Designing a minibinder against a HicB-like antitoxin

The target is a bacterial protein containing a HicB-like antitoxin domain, and the sequence used here may be just one domain of it. Its binding site combines a helical face, partly hydrophobic and partly charged, with neighbouring strands and loops.

Target sequence: MKSYNYPVTIKILYEKEAKEAPYIAYIPEFDVSSCGKTEEIAVKNVRQALEITIEEVKRKGNLEEFLQESGISVKKSLFSFPKIIIQPFPFYL

Starting design, an 84-residue minibinder: SDISPRAREVVWEQLPQEKAGYGPEAQAEIGEAYERLREEARRGDPRAVERFKASVREIAARHGVPPPRRNGPALRLLEKLARL

Here is the predicted structure of the unmutated complex.
Amino acid sequence: MKSYNYPVTIKILYEKEAKEAPYIAYIPEFDVSSCGKTEEIAVKNVRQALEITIEEVKRKGNLEEFLQESGISVKKSLFSFPKIIIQPFPFYL
Amino acid sequence: SDISPRAREVVWEQLPQEKAGYGPEAQAEIGEAYERLREEARRGDPRAVERFKASVREIAARHGVPPPRRNGPALRLLEKLARL
């Protein structure tokens, strides 16, 4: 069994109106989200949601296509990641 | 169903967490709808998720609760897994 370390982005949002699960965790690379009572719980839940998504994709034989939609190329032991850039963007209201 | 037992368990564990902020009456009604979803999904009903979504919207409207942002994360996860 091979293990790959792929960096993922986890965005944390605070949703006041969600009251008892106000922390939303979102992984944009795979369009997976979850929530929790605390930031730590939301992160745990979103990692679990991604884990089962990958497992289900593998079970159905679609892993390569799924990864390519996320910008990951897997060709005969070659593995390329998308570049992630975080930059300020001015908003003029 | 096309979704593995482990994946269904994760969705069913996370779904109640995301609805915890509703008032007690609305939350109880959502809980009843969730149990129907579990039973229908267990039997392979392809309409189970859509019925649950409709129930949640209806319950929110009756209790004057602000409508949820589109689908919550657990329902979005379930729909994503079902489409794989």

The binder meets the site mainly through its first and fourth helices. Every structure and every change in binding described here comes from a computer model's assessment of the interface, not from measurement. Each trial makes one or more mutations in the reference, meaning the best binder design so far, and is compared with it.

1. The binder's Gln14, in helix 1, hydrogen bonds to target Ser34, Gln48 and the backbone of Asn45, and also rests against Asn45. What does Q14Y do? Prediction: The variant ranks lower than the starting design. It cannot be placed on the target with confidence, so its contacts are unknown. A bulky aromatic ring may be a poor substitute for an amide that can both donate and accept hydrogen bonds.

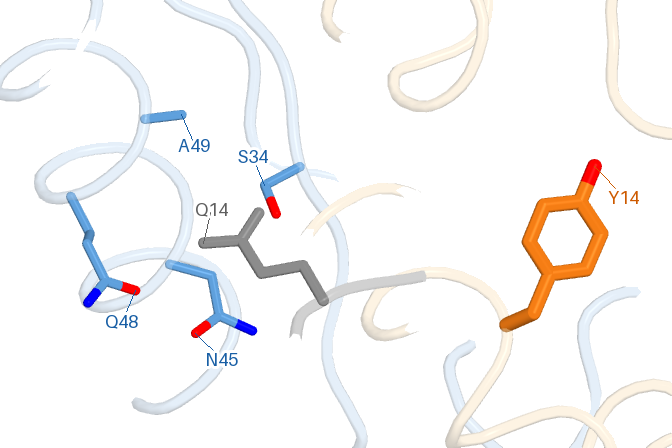
Q14Y overlaid on the reference pose, with the old side chain gray, the new one orange, and target Ser34, Asn45, Gln48 and Ala49 blue. Only one of the repeated predictions is pictured each time, with dashes for its possible hydrogen bonds; the text counts only contacts that most of the models share.

2. Binder Asp2, in the opening loop, makes a backbone hydrogen bond with target Arg59. What if it changes along with Gln14, the partner of target Ser34, Asn45 and Gln48, in D2M+Q14D? Prediction: The pair is predicted to impair binding, and no reliable pose emerges. Aspartate may be too short to reach glutamine's partners, but the effects of the two mutations cannot be separated.

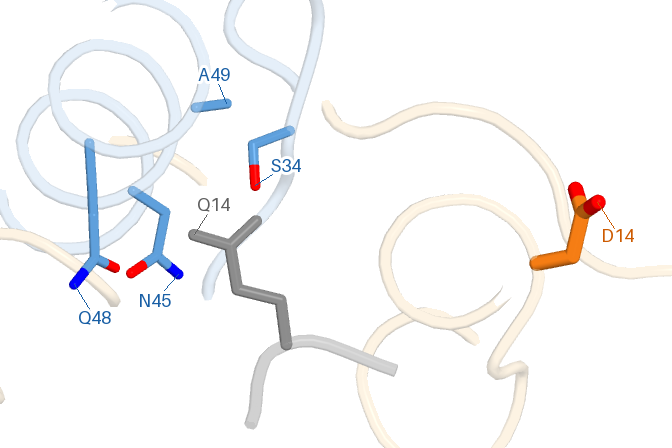
Q14D overlaid on the reference pose, beside target Ser34, Asn45, Gln48 and Ala49.

3. Val10, in the binder's helix 1, lies against target Gln48 and Ile52. How does V10Q fare? Prediction: Predicted binding is reduced. The variant's placement is uncertain, but a longer, polar side chain plausibly suits the hydrophobic Ile52 less well than compact valine does.

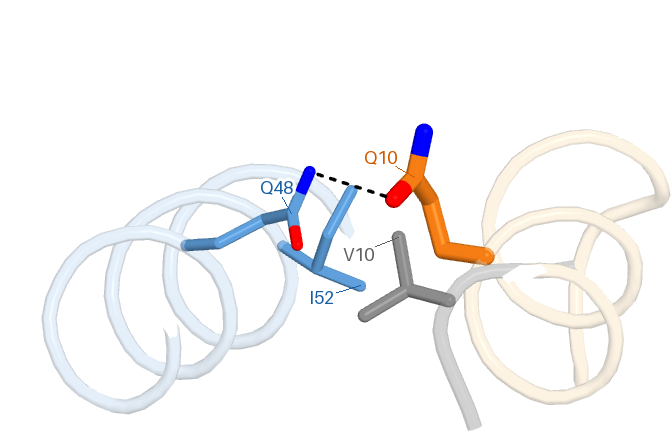
V10Q with target Gln48 and Ile52.

4. On the same helix, binder Arg6 forms salt bridges with target Glu51 and Glu55. What follows from R6K? Prediction: The mutation is predicted to be neutral and is not kept. Lysine preserves the positive charge, which may be enough beside these glutamates, although without a dependable pose we cannot tell whether the salt bridges survive.

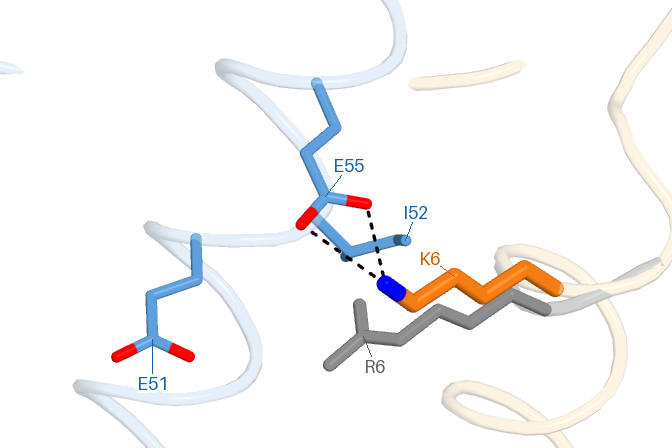
R6K with target Glu51, Ile52 and Glu55.

5. In the binder's helix 4, Leu77 touches target Ala49 and Ile52, while its neighbour Leu81 touches target Thr53 and Glu56. What should we expect of L77Y+L81R? Prediction: This variant ranks lower, and its position on the target is unresolved. Larger, more polar side chains may disrupt the packing between helices, though either mutation could be responsible.

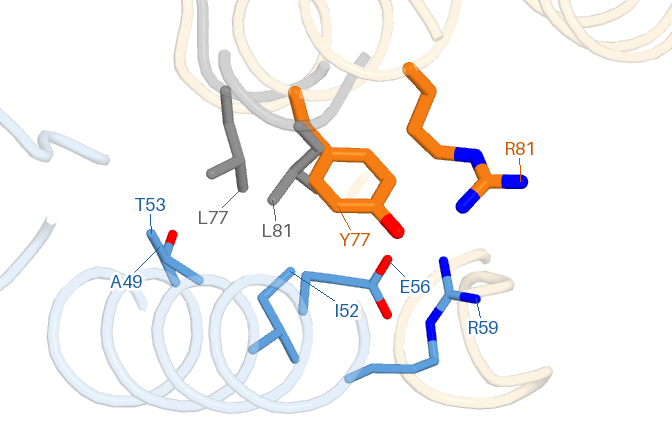
L77Y+L81R overlaid on the reference pose, with target Ala49, Ile52, Thr53, Glu56 and Arg59.

6. Pro68 sits in a binder loop and has no consistent contact with the target. How does P68E compare? Prediction: It ranks far higher and becomes the reference. Glu68 has no lasting target contact either. Elsewhere, target Ile52 gains contact with binder Leu81 and loses it with binder Ala7, which hardly explains so large a gain. Removing proline's backbone constraint may let the loop settle more favorably.

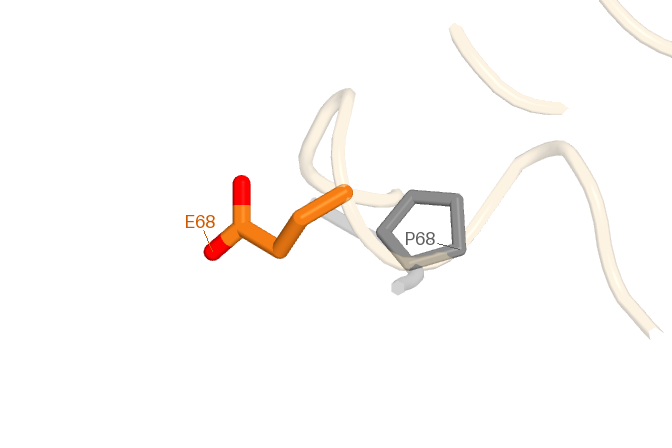
P68E, with no target residue near enough to be drawn.

7. Binder Ser4, just before helix 1, hydrogen bonds to target Glu56 through both backbone and side chain, and leans on target Arg59. Binder Glu13, within that helix, hydrogen bonds to target Gln48. What comes of S4F+E13D? Prediction: Predicted binding is greatly reduced, with no trustworthy pose. Phenylalanine lacks serine's hydroxyl and aspartate has less reach than glutamate, so either could cost a hydrogen bond.

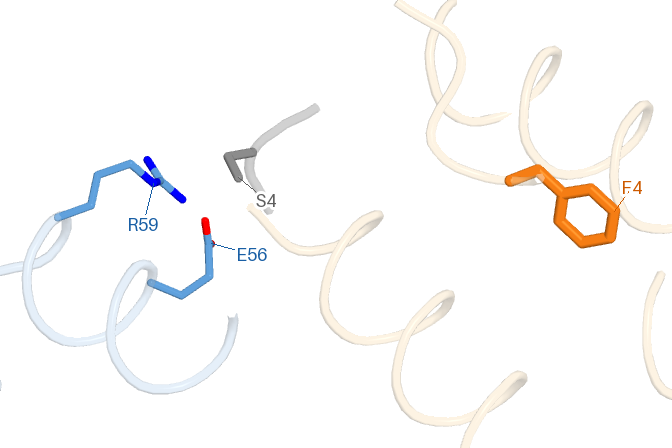
S4F overlaid on the reference pose, with target Glu56 and Arg59.

8. Consider binder Leu77 again, set against target Ala49 and Ile52. What is the effect of L77S? Prediction: The mutation is predicted to be strongly deleterious. No convincing complex is available to inspect, but small, polar serine would probably leave this hydrophobic patch poorly covered, and it is also less favorable in a helix.

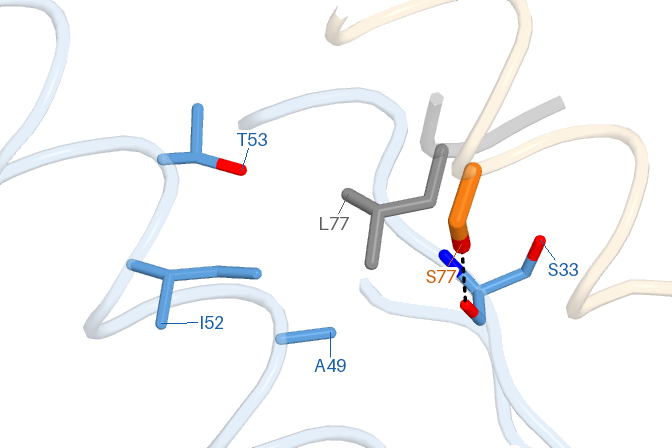
L77S with target Ser33, Ala49, Ile52 and Thr53.

9. Binder Ile3, in the opening loop, only grazes target Glu56 and Arg59, and binder Lys19, at the end of helix 1, has no regular target partner. Where does I3V+K19Y land? Prediction: Predicted binding is greatly improved, and both mutations join P68E in the reference. Val3 still only brushes the same residues, and Tyr19 makes no persistent contact. Elsewhere, binder Gln17 gains a hydrogen bond to the backbone of target Cys35, and binder Glu18 settles against that cysteine. Target Ile52 regains binder Ala7 while losing binder Leu77 and Leu81. The benefit may come from a reseating of helix 1, and neither mutation can be credited alone.

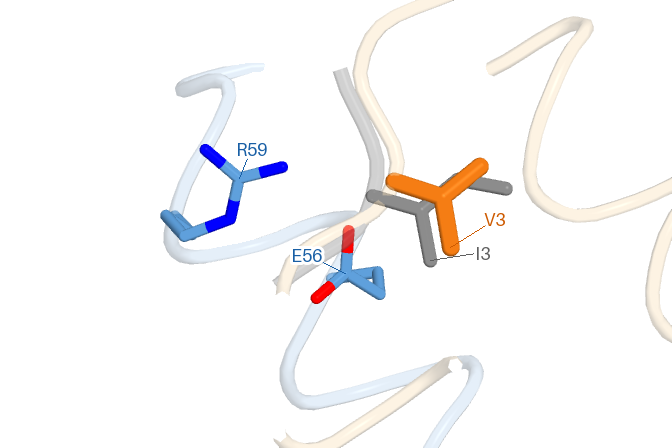
I3V with target Glu56 and Arg59.

10. In this reference, binder Gln14 still hydrogen bonds to target Ser34, Gln48 and the Asn45 backbone. What does Q14Y do here? Prediction: It ranks far lower. Tyr14 lies against target Asn45 and Ala49 and hydrogen bonds to their backbones and to Gln48, but the bond to Ser34 is gone. Binder Gln17 also loses target Ala21 and Cys35. The ring seems to find its own contacts at the expense of the surrounding fit.

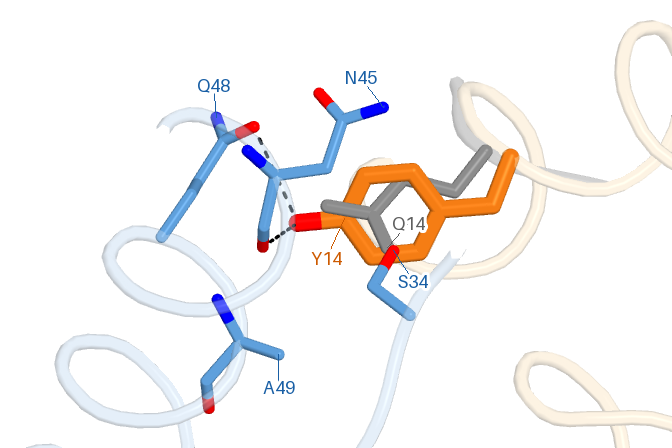
Q14Y with target Ser34, Asn45, Gln48 and Ala49.

11. Binder Leu81 rests on target Thr53 and Glu56 and makes a backbone hydrogen bond with target Lys60. How does the interface respond to L81Y? Prediction: The mutation is predicted to impair binding severely. Tyr81 keeps those contacts, reaches target Ile52 and hydrogen bonds to the backbone of target Ala49. Other polar contacts appear too, but binder Gln17 leaves target Ala21 and Cys35 for Asn45. Accommodating the larger ring may shift the binder, so added contacts need not mean a better fit.

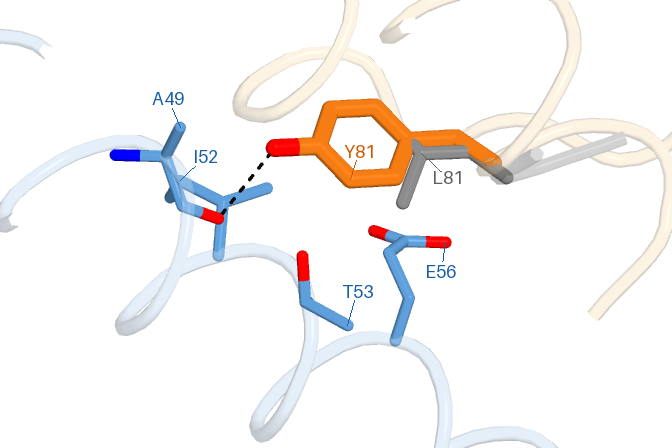
L81Y with target Ala49, Ile52, Thr53 and Glu56.

12. Arg69, in a binder loop, lies against Glu17 and Ala18 in a loop of the target. What happens with R69T? Prediction: Predicted binding is sharply reduced. Thr69 has no stable hold on the target. Some polar contacts form elsewhere, but binder Arg6, Glu13 and Gln17 lose target Ile52, Gln48 and Ala21, respectively. Arginine's length, and perhaps its charge, appear to suit this acidic loop.

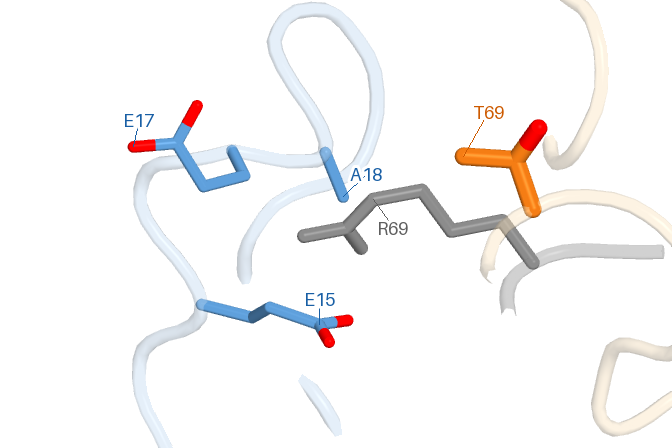
R69T with target Glu15, Glu17 and Ala18.

13. Return to binder Ser4, which hydrogen bonds to target Glu56 and touches target Arg59. What would S4E do? Prediction: It is predicted to be highly deleterious. Glu4 gains a salt bridge to Arg59 and keeps the backbone hydrogen bond to Glu56, but loses the side-chain one. Binder Gln17 again trades target Ala21 and Cys35 for Asn45. The salt bridge may not repay the cost of replacing a small hydrogen bond donor with a negative charge beside Glu56.

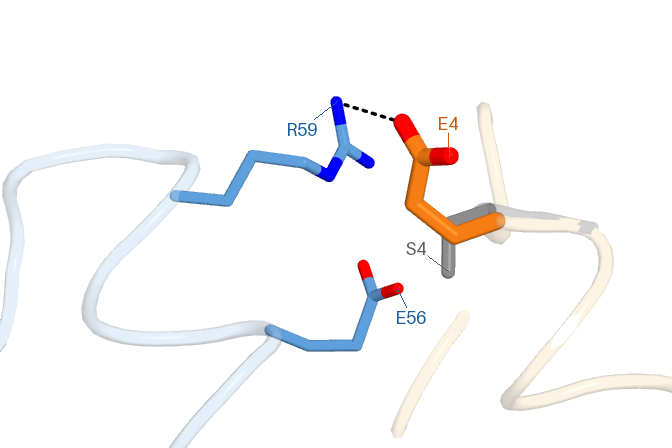
S4E with target Glu56 and Arg59.

14. Binder Ala20, in the loop after helix 1, touches target Glu20. How does A20R rank? Prediction: It ranks lower than the reference. Arg20 still touches the glutamate but forms no salt bridge, and binder Gln17 moves from target Ala21 and Cys35 to Asn45. The extra bulk may disturb this end of the helix without bringing the charges into a useful geometry.

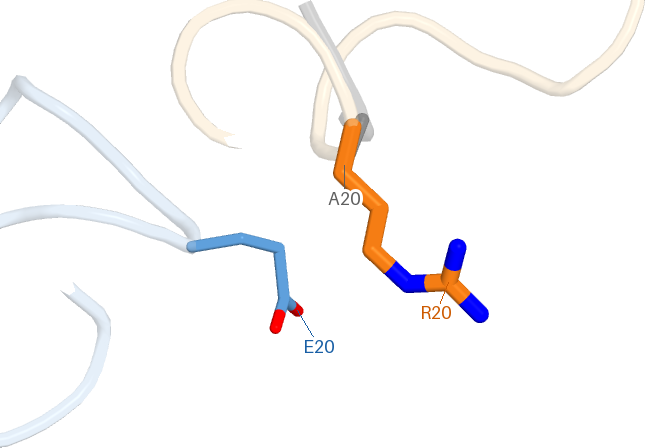
A20R with target Glu20.

15. The binder's C-terminal Leu84 nestles against target Glu56, Val57, Lys60 and Phe66. What about L84V? Prediction: Predicted binding is essentially unchanged, and the reference keeps leucine. Val84 loses target Lys60, retains the other contacts and adds a backbone hydrogen bond with target Asn62. This patch apparently accepts a smaller hydrophobic side chain.

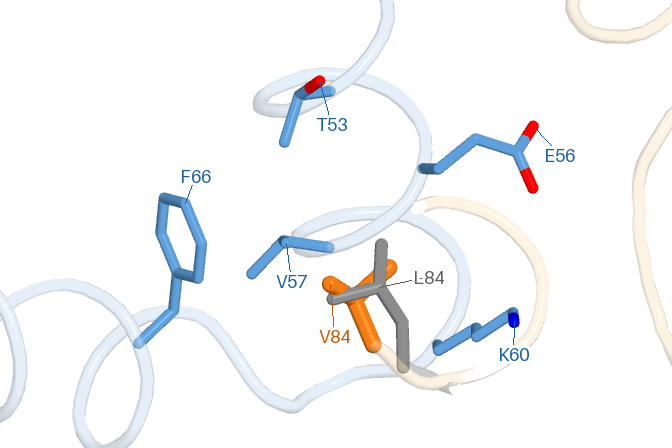
L84V with target Thr53, Glu56, Val57, Lys60 and Phe66.

16. Along helix 1, binder Val10 meets target Gln48 and Ile52, while binder Gln17 touches target Ala21 and Cys35 and hydrogen bonds to the cysteine's backbone. What results from V10M+Q17N? Prediction: The pair ranks far lower and cannot be positioned reliably. Methionine may crowd the space that valine fills, or asparagine may fall short of Cys35, and this trial cannot distinguish the two.

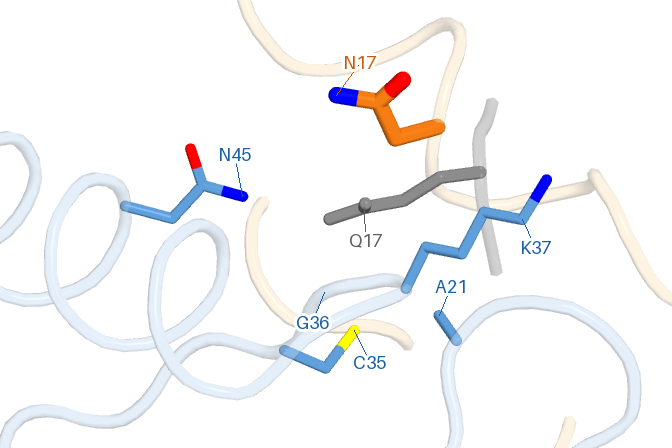
Q17N overlaid on the reference pose, with target Ala21, Cys35, Gly36, Lys37 and Asn45.

17. Binder Trp12, in helix 1, makes no sustained target contact, whereas binder Gln14 engages target Ser34, Asn45 and Gln48. How does W12A+Q14H fare? Prediction: Together they are predicted to impair binding greatly. Ala12 likewise has no steady partner. His14 keeps glutamine's contacts except for the hydrogen bond to the Asn45 backbone, and binder Gln17 exchanges target Ala21 and Cys35 for Asn45. Histidine may be an imperfect mimic, or losing tryptophan may unsettle the binder's own fold.

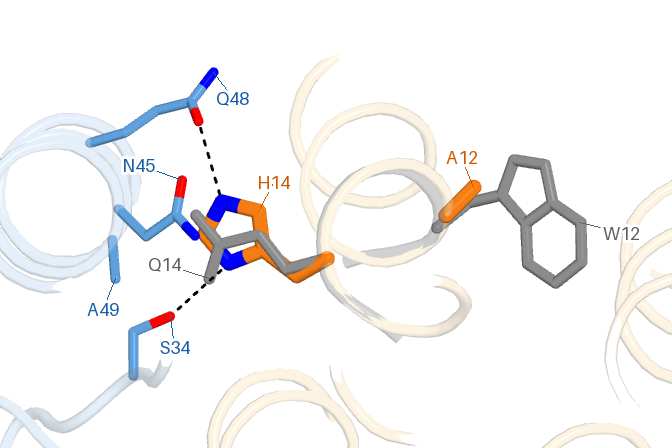
W12A+Q14H with target Ser34, Asn45, Gln48 and Ala49.

18. Binder Asp2 now has backbone hydrogen bonds with target Arg59 and Lys60 and a salt bridge to Arg59, while binder Glu13 hydrogen bonds to target Gln48. What does D2E+E13N bring? Prediction: The combination is predicted to be neutral and is not carried forward. Glu2 retains only the backbone bond with Lys60, and Asn13 has no consistent target contact. The lost interactions may contribute little, perhaps because water can replace them.

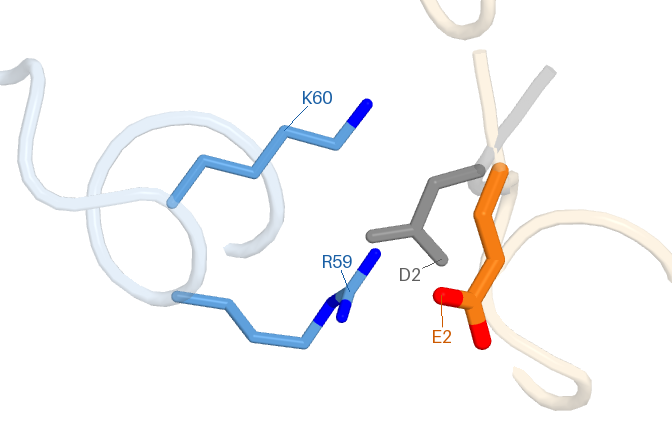
D2E with target Arg59 and Lys60.

The best design overall is the reference from trial 9, carrying I3V+K19Y+P68E. It ranks far higher than the start, and its interface is predicted with confidence.

Final sequence: SDVSPRAREVVWEQLPQEYAGYGPEAQAEIGEAYERLREEARRGDPRAVERFKASVREIAARHGVPPERRNGPALRLLEKLARL

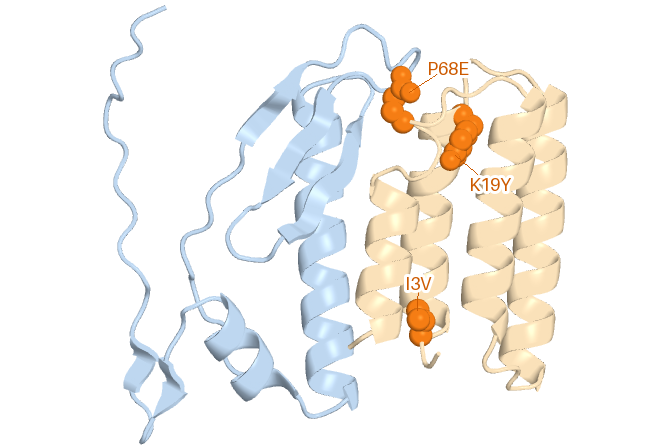
The whole final complex, with the target pale blue, the binder pale orange, and the side chains changed by I3V+K19Y+P68E as orange spheres.

What, then, does this target want from a binder? The predictions favor aliphatic side chains of modest size against its helical face: binder Val10 on target Gln48 and Ile52, binder Leu77 on target Ala49, and binder Leu81 on target Thr53 and Glu56. At binder position 84, either leucine or valine serves against target Val57 and Phe66.

Around that packing, they favor closely fitted polar groups: the small hydroxyl of binder Ser4 at target Glu56, the amide of binder Gln14 among target Ser34, Asn45 and Gln48, and the long side chain of binder Arg69 on the target's acidic loop. Contact between binder Gln17 and target Ala21 and Cys35 is lost in several lower-ranking variants, although no trial isolates its contribution. Binder positions 2, 6 and 13 appear more forgiving.

The predictions argue against tyrosine at binder positions 14 and 81, polar replacements at 10 and 77, glutamate at 4, threonine at 69 and arginine in place of the small Ala20. The predicted gains all come from positions with little or no direct target contact, which favors preserving the central contacts and exploring the residues that may help position them.